# Designing a minibinder against a uracil-DNA glycosylase-like protein

Our target is a uracil-DNA glycosylase-like domain-containing protein from Nitrososphaerota, possibly just one domain of it.

Target sequence: MRREIIEEFFVKKWMDVWFYPEYDGVMGYLGTQDIAFVGLSPSYHAFPTKYPNLIEGAKTTALKCIRIFYKVLRDMGFEKAHLTDVMKIRAEGKEQVEAYFQDQALLNRNLEYLSREFEIIQPKLVVAVGGRVKEILRQKFPSIRIHRIMHYSYLRYFKKGERYPRYKEEIERVKRAYSKLKKTSMPHLQG

Starting minibinder: MRRFRGISEEQLEELEEFLREQREMYIEMVENGAPPDDLAEALRNEIDQALDIFEDVDVDEEEFFEALSKAVLNYFVTGELSEEDLEALRRGVR

Computed backbone of the complex, before any changes:
């Protein structure tokens, strides 16, 4: 699937299509656990230079907090979770994010890939990383169980030693929701 | 104190503890220069996560969401869950 997504969007820019990498014991996009963490899109701040993935391209304090996100996932038993985005293409800034999400053909095509990911992963719980993600997922996949969390970039407002425990609290709520669903069916994302 | 239909005393205690923790977090975000958009996102996230405390309660979704949103906002401003806000939550229970 990654190759197919790259081939579809490659005509734009090679660095515009990114996937969550394997890092710090977390599988990222290749995770096969029945829970998915869904972000909005790859961050513009992931370059001014060519980097092979989001973590190596994360140079601002806010984006470096992705490493805290990975560490918390590993420590909370989500190291094999599927990590993905609604929009596979990196925007150049806030205005282009809006343009991408207002382009219905582009958005629908990316949501078709996300639907195929969910068919493979069969998540019992989908975790929306940020409120805009939750809104989009609810519209496209109205029958899925969604749990919303803060995007990890908010951790930039806290001291380094406070960041891990604060984000662990977010993921503890995910773990409680996920644990409740272990003995029940989740609606699958088949239309 | 008697249990309410569909909302337990334990759930209300959990809500207040969560709101207190979130208020402390928001104060720190403000003090460290978080812009209005980031603060608004944090508040919306708080409301959504507060709803999860009551996920097993049979509620009128629109009425209960509005009541909970008001309770969260009032707690953010005052540091308290008022009796008026608690009554509004109970009215949202089917």
């Amino acid at each position: 699937m990654r190759r197919e997504i790259i081939e579809e969007f490659f005509v734009k820019k090679w660095m515009d299509v990114w996937f969550y990498p394997e890092y710090d014991g977390v599988m990222g996009y290749l995770g096969t656990q029945d829970i998915a963490f869904v972000g909005l899109s790859p961050s513009y701040h992931a370059f001014p230079t060519k980097y092979p993935n989001l973590i190596e391209g994360a140079k601002t304090t806010a984006l470096k907090c992705i490493r805290i996100f990975y560490k918390v996932l590993r420590d909370m038993g989500f190291e094999k979770a599927h990590l993905t985005d609604v929009m596979k293409i990196r925007a150049e800034g806030k205005e282009q994010v809006e343009a991408y999400f207002q382009d219905q053909a582009l958005l629908n095509r990316n949501l078709e890939y996300l639907s195929r990911e969910f068919e493979i992963i069969q998540p019992k719980l989908v975790v929306a990383v940020g409120g805009r993600v939750k809104e989009i997922l609810r519209q496209k996949f109205p029958s899925i169980r969604i749990h919303r969390i803060m995007h990890y970039s908010y951790l930039r407002y806290f001291k380094k030693g406070e960041r891990y425990p604060r984000y662990k609290e977010e993921i503890e709520r995910v773990k409680r929701a996920y644990s409740k669903l272990k003995k029940t069916s989740m609606p699958h994302l088949q239309g | 104190m008697r249990r309410f239909r569909g909302i337990s005393e334990e759930q209300l205690e959990e809500l207040e503890e969560f709101l207190r923790e979130q208020r402390e977090m928001y104060i720190e975000m403000v003090e460290n220069g978080a812009p209005p958009d980031d603060l608004a996102e944090a508040l919306r996230n708080e409301i959504d996560q507060a709803l999860d405390i009551f996920e097993d309660v049979d509620v009128d979704e629109e009425e209960f969401f509005e009541a909970l949103s008001k309770a969260v906002l009032n707690y953010f401003v005052t540091g308290e869950l008022s009796e008026e806000d608690l009554e509004a939550l109970r009215r949202g229970v089917r």

Nothing here is measured: every structure and every effect on binding is a computational prediction.

## 1. E41D

We begin with E41D, in the binder's second helix, and it is predicted to be tolerated, about level with the starting design. The glutamate forms a salt bridge with the target's R148, hydrogen bonds to the backbone of G131 and rests against M150. Aspartate, one carbon shorter, gives up G131 and M150, but it keeps the salt bridge and shows a backbone hydrogen bond with R148. Perhaps the charge pair is what matters most here. With nothing gained, the starting design remains the running best.

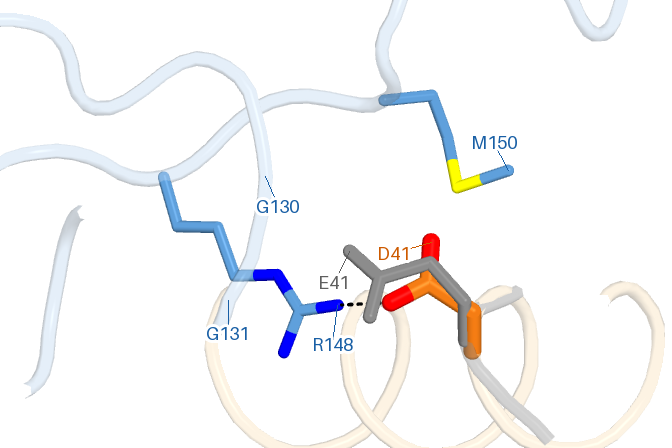
E41D beside the target's G130, G131, R148 and M150, with the old side chain in gray, the new one in orange and target residues in blue. Dashes in these pictures mark polar contacts in a single prediction; the text follows the consensus of the predictions, so the two can differ.

## 2. M29A and D48G

This variant combines M29A with D48G and is predicted to bind more weakly. M29, in the first helix, lies against the target's aromatic Y154, Y157 and F158. D48, in the second, makes salt bridges with the target's K134 and R148. The variant cannot be placed reliably on the target, so we have to reason from what is removed. Alanine offers much less nonpolar surface, while glycine has no charge and may loosen the helix. Either could be responsible, and we keep neither.

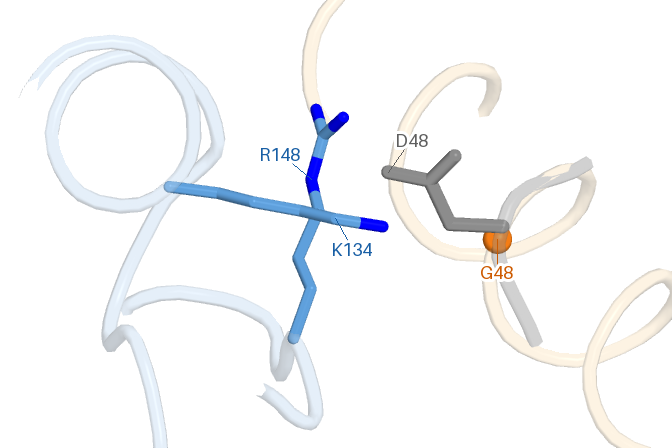
D48G with the target's K134 and R148, the variant overlaid on the earlier design's pose.

## 3. A34W and E41Y

Next come two aromatic substitutions, A34W and E41Y, which together are predicted to destabilize the complex substantially. A34 sits in the loop between the first two helices, touching the target's Y157, and tryptophan may simply be too large there. Tyrosine at 41 removes the charge that pairs with the target's R148 and adds bulk beside G131. No dependable binding geometry emerges, so both explanations remain guesses.

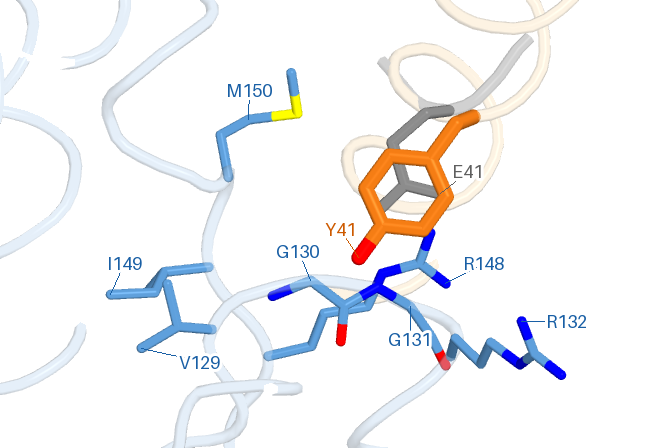
E41Y overlaid on the earlier design's pose, among target residues including G131, R148 and M150.

## 4. Q22D

On its own, Q22D comes out behind in the prediction. Q22 belongs to the binder's first helix and has no persistent contact with the target, and the variant's placement is uncertain, so the contacts do not explain this result. Aspartate is generally less comfortable in a helix than glutamine, and its charge might be unwelcome near the target's E169, but that is speculation.

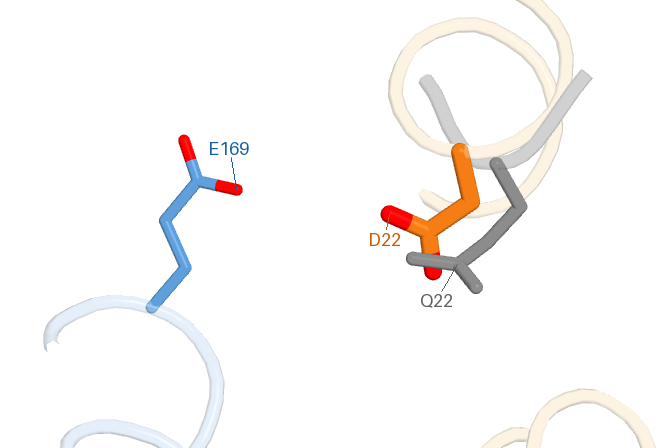
Q22D and the target's E169, shown in the earlier design's pose.

## 5. F18Y and D38V

Pairing F18Y with D38V is computed to be unfavorable. F18, in the first helix, leans on the target's R173, and tyrosine keeps that ring while adding a hydroxyl. D38, in the second helix, forms a salt bridge with the target's R156 and both touches and hydrogen bonds to Y157. Valine's side chain can make neither polar interaction. That makes D38V the more natural suspect, although without a trustworthy model of this complex, or either substitution alone, we cannot assign the blame.

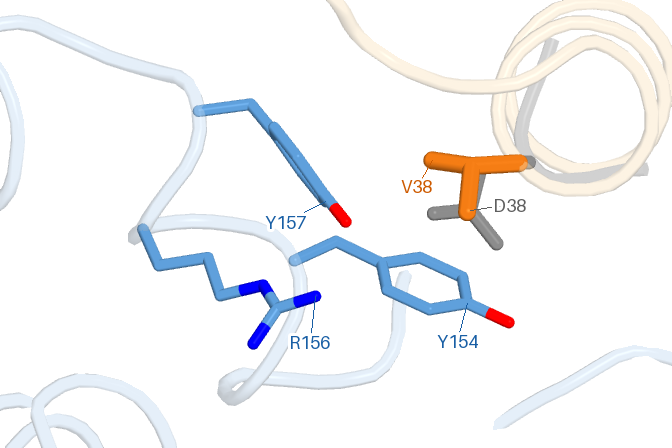
D38V near the target's Y154, R156 and Y157.

## 6. A34E and D48M

With A34E and D48M, the binder is predicted to bind much more weakly, and its position on the target is unresolved. Glutamate puts a charge where a small methyl group meets the ring of the target's Y157. Methionine takes a charge away from between the target's K134 and R148. Plausibly, each site now has chemistry that suits it less well, but we see only the combined cost.

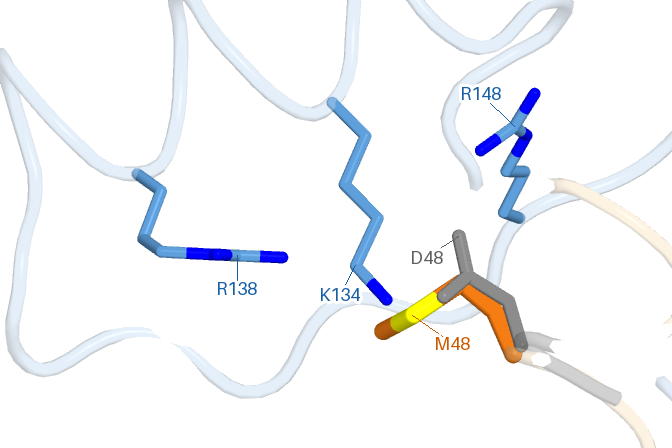
D48M with the target's K134, R138 and R148, superimposed on the earlier design's pose.

## 7. E41Q

Now we return to position 41 with E41Q, which is predicted to be severely damaging. Glutamine has nearly the size and shape of glutamate and can still hydrogen bond, but it cannot form the salt bridge with the target's R148, and the model no longer settles on a clear arrangement. Compare this with aspartate, which changes the length, keeps the charge and is tolerated. We can infer that negative charge matters more here than reach, which also fits the poor showing of the variant containing E41Y.

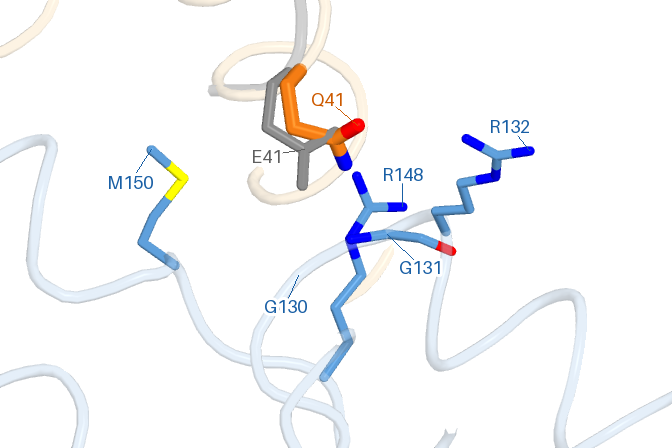
E41Q placed in the earlier design's pose, with target residues including G131, R132, R148 and M150.

## 8. M25E

The single substitution M25E comes out far behind in the prediction. From the first helix, M25 nestles against the target's Y154, F158 and R166. You might expect a glutamate to pair with that arginine, but no convincing complex appears. A likely reason is that the site is largely aromatic, so a carboxylate would have to shed water while replacing a good nonpolar partner for the rings.

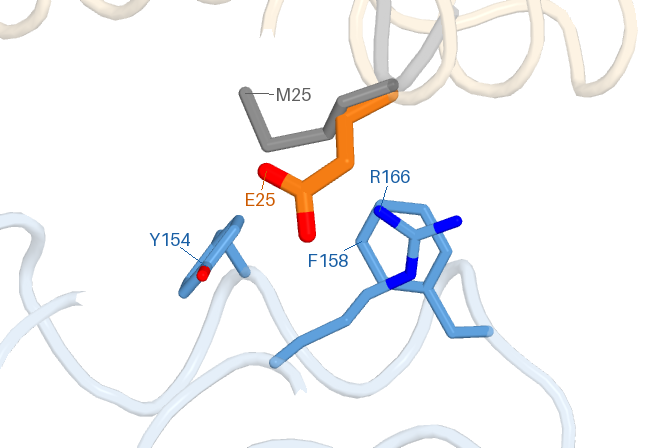
M25E among the target's Y154, F158 and R166, overlaid on the earlier design's pose.

## 9. D38Q and D48W

Together, D38Q and D48W are predicted to destabilize the complex greatly. Both remove an acid from the second helix: D38 pairs with the target's R156, and D48 with K134 and R148. Glutamine cannot replace a salt bridge, and tryptophan brings a large ring to a charged site. We have no reliable view of the new contacts, but losing charge complementarity at both places is a reasonable interpretation.

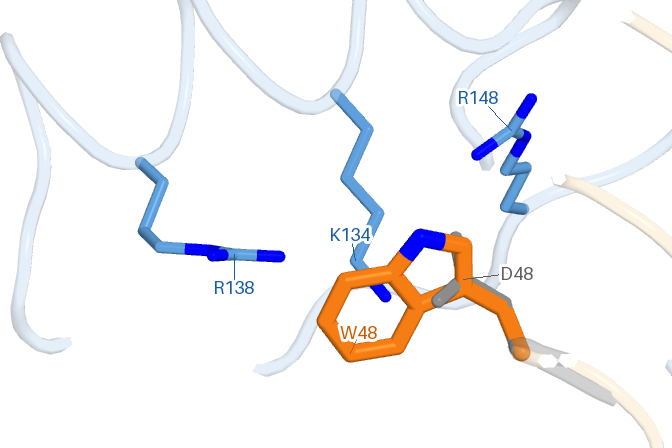
D48W beside the target's K134, R138 and R148, with the variant fitted onto the earlier design's pose.

## 10. E28D and D37N

The variant carrying E28D and D37N is predicted to bind more weakly, with an uncertain placement. E28, in the first helix, touches the target's F158 and forms a salt bridge with R166, while sitting close to the like-charged E162. A shorter acid might reach its partners less well. D37, in the second helix, makes no lasting target contact, and asparagine neutralizes it. This pair alone cannot tell us which change matters.

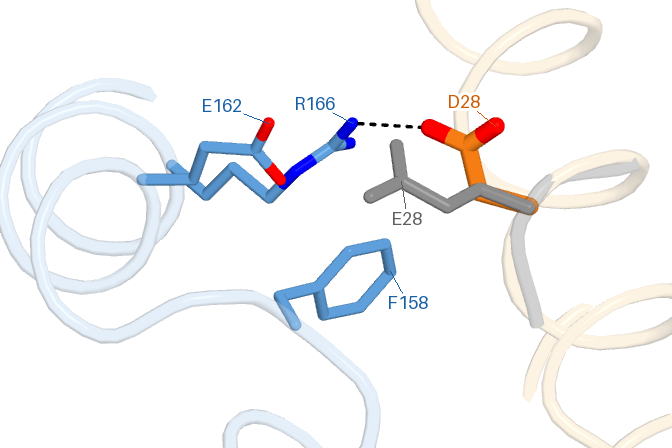
E28D with the target's F158, E162 and R166.

## 11. D37N

Here is D37N by itself, and it too is computed to be unfavorable. So the previous result need not involve E28D at all. The contacts offer no explanation, since D37 has no regular partner on the target and the variant's geometry is in doubt. Its charge might help through longer-range attraction to this basic surface, or by stabilizing the start of its own helix.

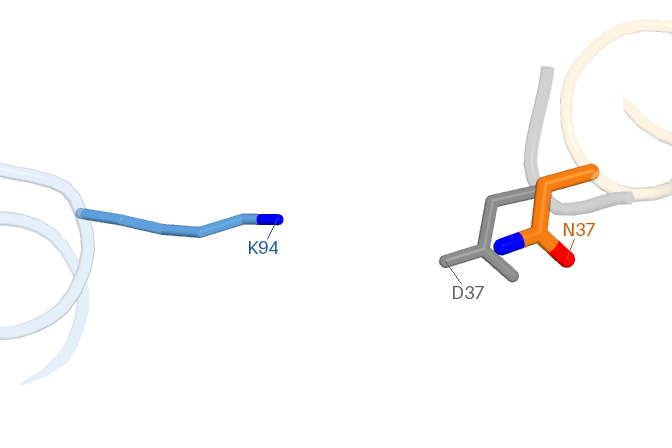
D37N and the target's K94.

## 12. M25L

M25L, a conservative substitution, comes out behind in the prediction, though by less than M25E. Leucine keeps the nonpolar character that suits the target's Y154 and F158, yet it gives no well-defined complex. It is branched and shorter than methionine, and may fit less easily among those rings and R166. Taken together, the variants at 25 suggest that both hydrophobicity and shape count.

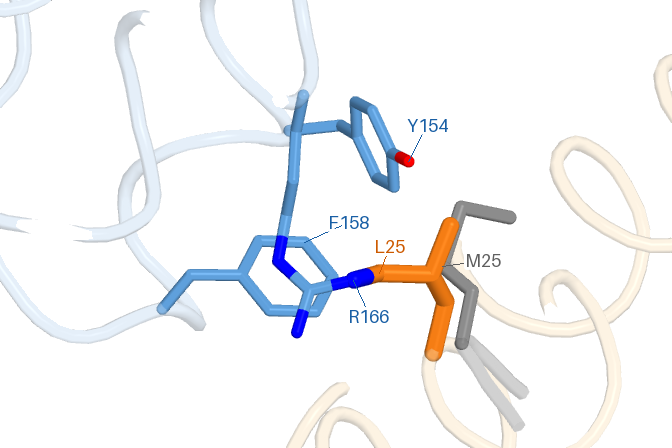
M25L against the target's Y154, F158 and R166.

## 13. D38E and D48Q

Combining D38E with D48Q is predicted to be highly damaging, and again we lack a dependable structure. Position 38 stays acidic but grows longer, which could disturb its fit with the target's R156 and Y157. Position 48 loses the charge that attracts the target's K134 and R148. Every variant that neutralizes D48 has fallen behind, although always alongside another substitution. The starting design is still the running best.

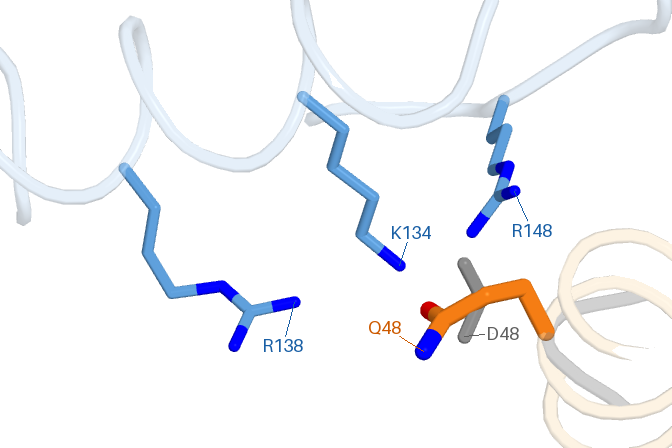
D48Q with the target's K134, R138 and R148, viewed in the earlier design's pose.

## 14. R44G

R44G, in the second helix, is predicted to bind much more tightly. The original arginine only grazes the target's R148, whereas the glycine makes a backbone hydrogen bond with it. Elsewhere, the binder's E41 gains contact with the target's G130 and its Q49 with R173, while its M29 loses touch with Y154.

Why would removing a side chain help, especially when glycine usually weakens helices? R44 places a bulky positive group beside the very arginine that the binder's E41 and D48 engage. Removing it probably relieves repulsion and crowding, letting the helix settle against the target. This variant becomes the running best.

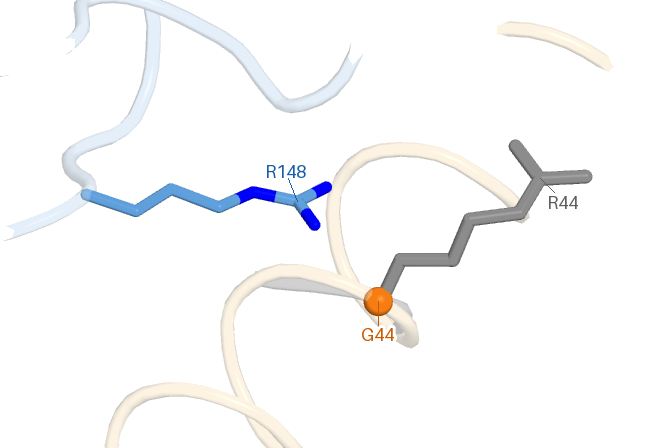
R44G next to the target's R148.

## 15. E21Q and L68I

Added to R44G, the pair E21Q and L68I is predicted to be advantageous. In the starting design, E21 of the first helix has a salt bridge with the target's R173 but also lies near the like-charged E169. In the running best it has no stable contact, and glutamine merely brushes R173. Dropping a charge that has lost its partner may ease repulsion. Position 68, in the third helix, stays clear of the target with either residue, so any effect is presumably on the binder's own fold. We cannot divide the credit, and both substitutions join the running best.

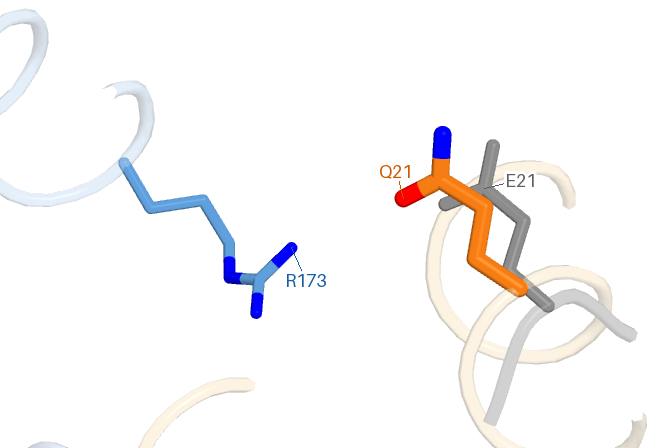
E21Q near the target's R173.

## 16. I7L and A42L

On that background, I7L with A42L is computed to be strongly unfavorable. Position 7 lies in a loop and engages the target neither before nor after. Position 42, in the second helix, touches the target's M150 as either alanine or leucine, but the binder's M25 now loses its contact with R166. The larger leucine may wedge the surfaces apart, although a contribution from I7L cannot be excluded. We keep neither.

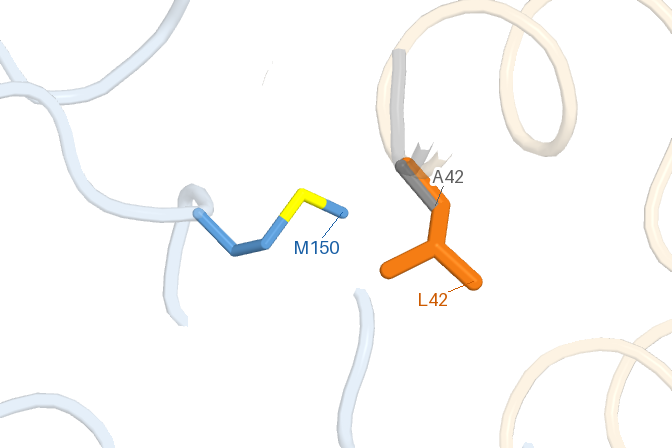
A42L against the target's M150.

## What this target wants

The best design overall carries E21Q, R44G and L68I. It is predicted to bind much more tightly than the starting design, with a confidently modelled interface.

Final sequence: MRRFRGISEEQLEELEEFLRQQREMYIEMVENGAPPDDLAEALGNEIDQALDIFEDVDVDEEEFFEAISKAVLNYFVTGELSEEDLEALRRGVR

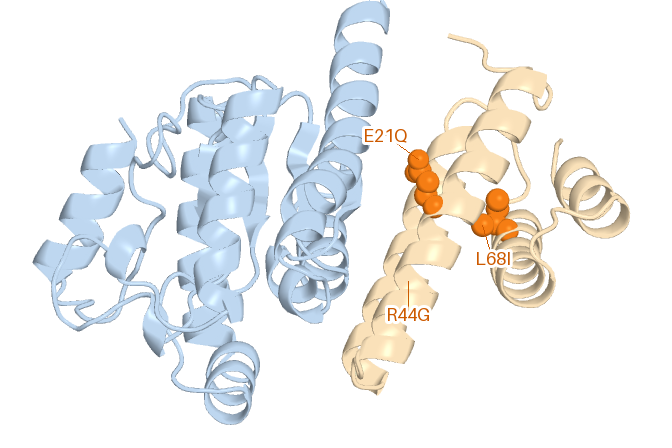
The whole final complex, with the target in pale blue, the binder in pale orange and the side chains that differ from the start as orange spheres.

The predictions favor a binder that serves two kinds of surface. The target's aromatic patch of Y154, Y157 and F158 is covered by the binder's M25, M29, N32, A34 and P35. Methionine is preferred at 25 over leucine and especially glutamate. Keeping 34 and 42 small looks prudent, though that evidence comes from paired substitutions.

For the target's basic residues, the predictions favor acidic partners. The clearest case is binder position 41, facing R148, where either acid serves and glutamine does not. The binder's D48 pairs with K134 and R148, D38 with R156, and E28 with R166, although none is varied alone. Its F18 against R173, its polar N45 and Q49 around R148 and E170, and its E55 facing R145 and K180 complete the modelled interface.

Above all, the predictions favor glycine over arginine at binder position 44, which suggests keeping bulk and positive charge away from the target's R148. They also caution against neutralizing the binder's D37 or putting aspartate at 22, even though neither position makes a steady contact with the target.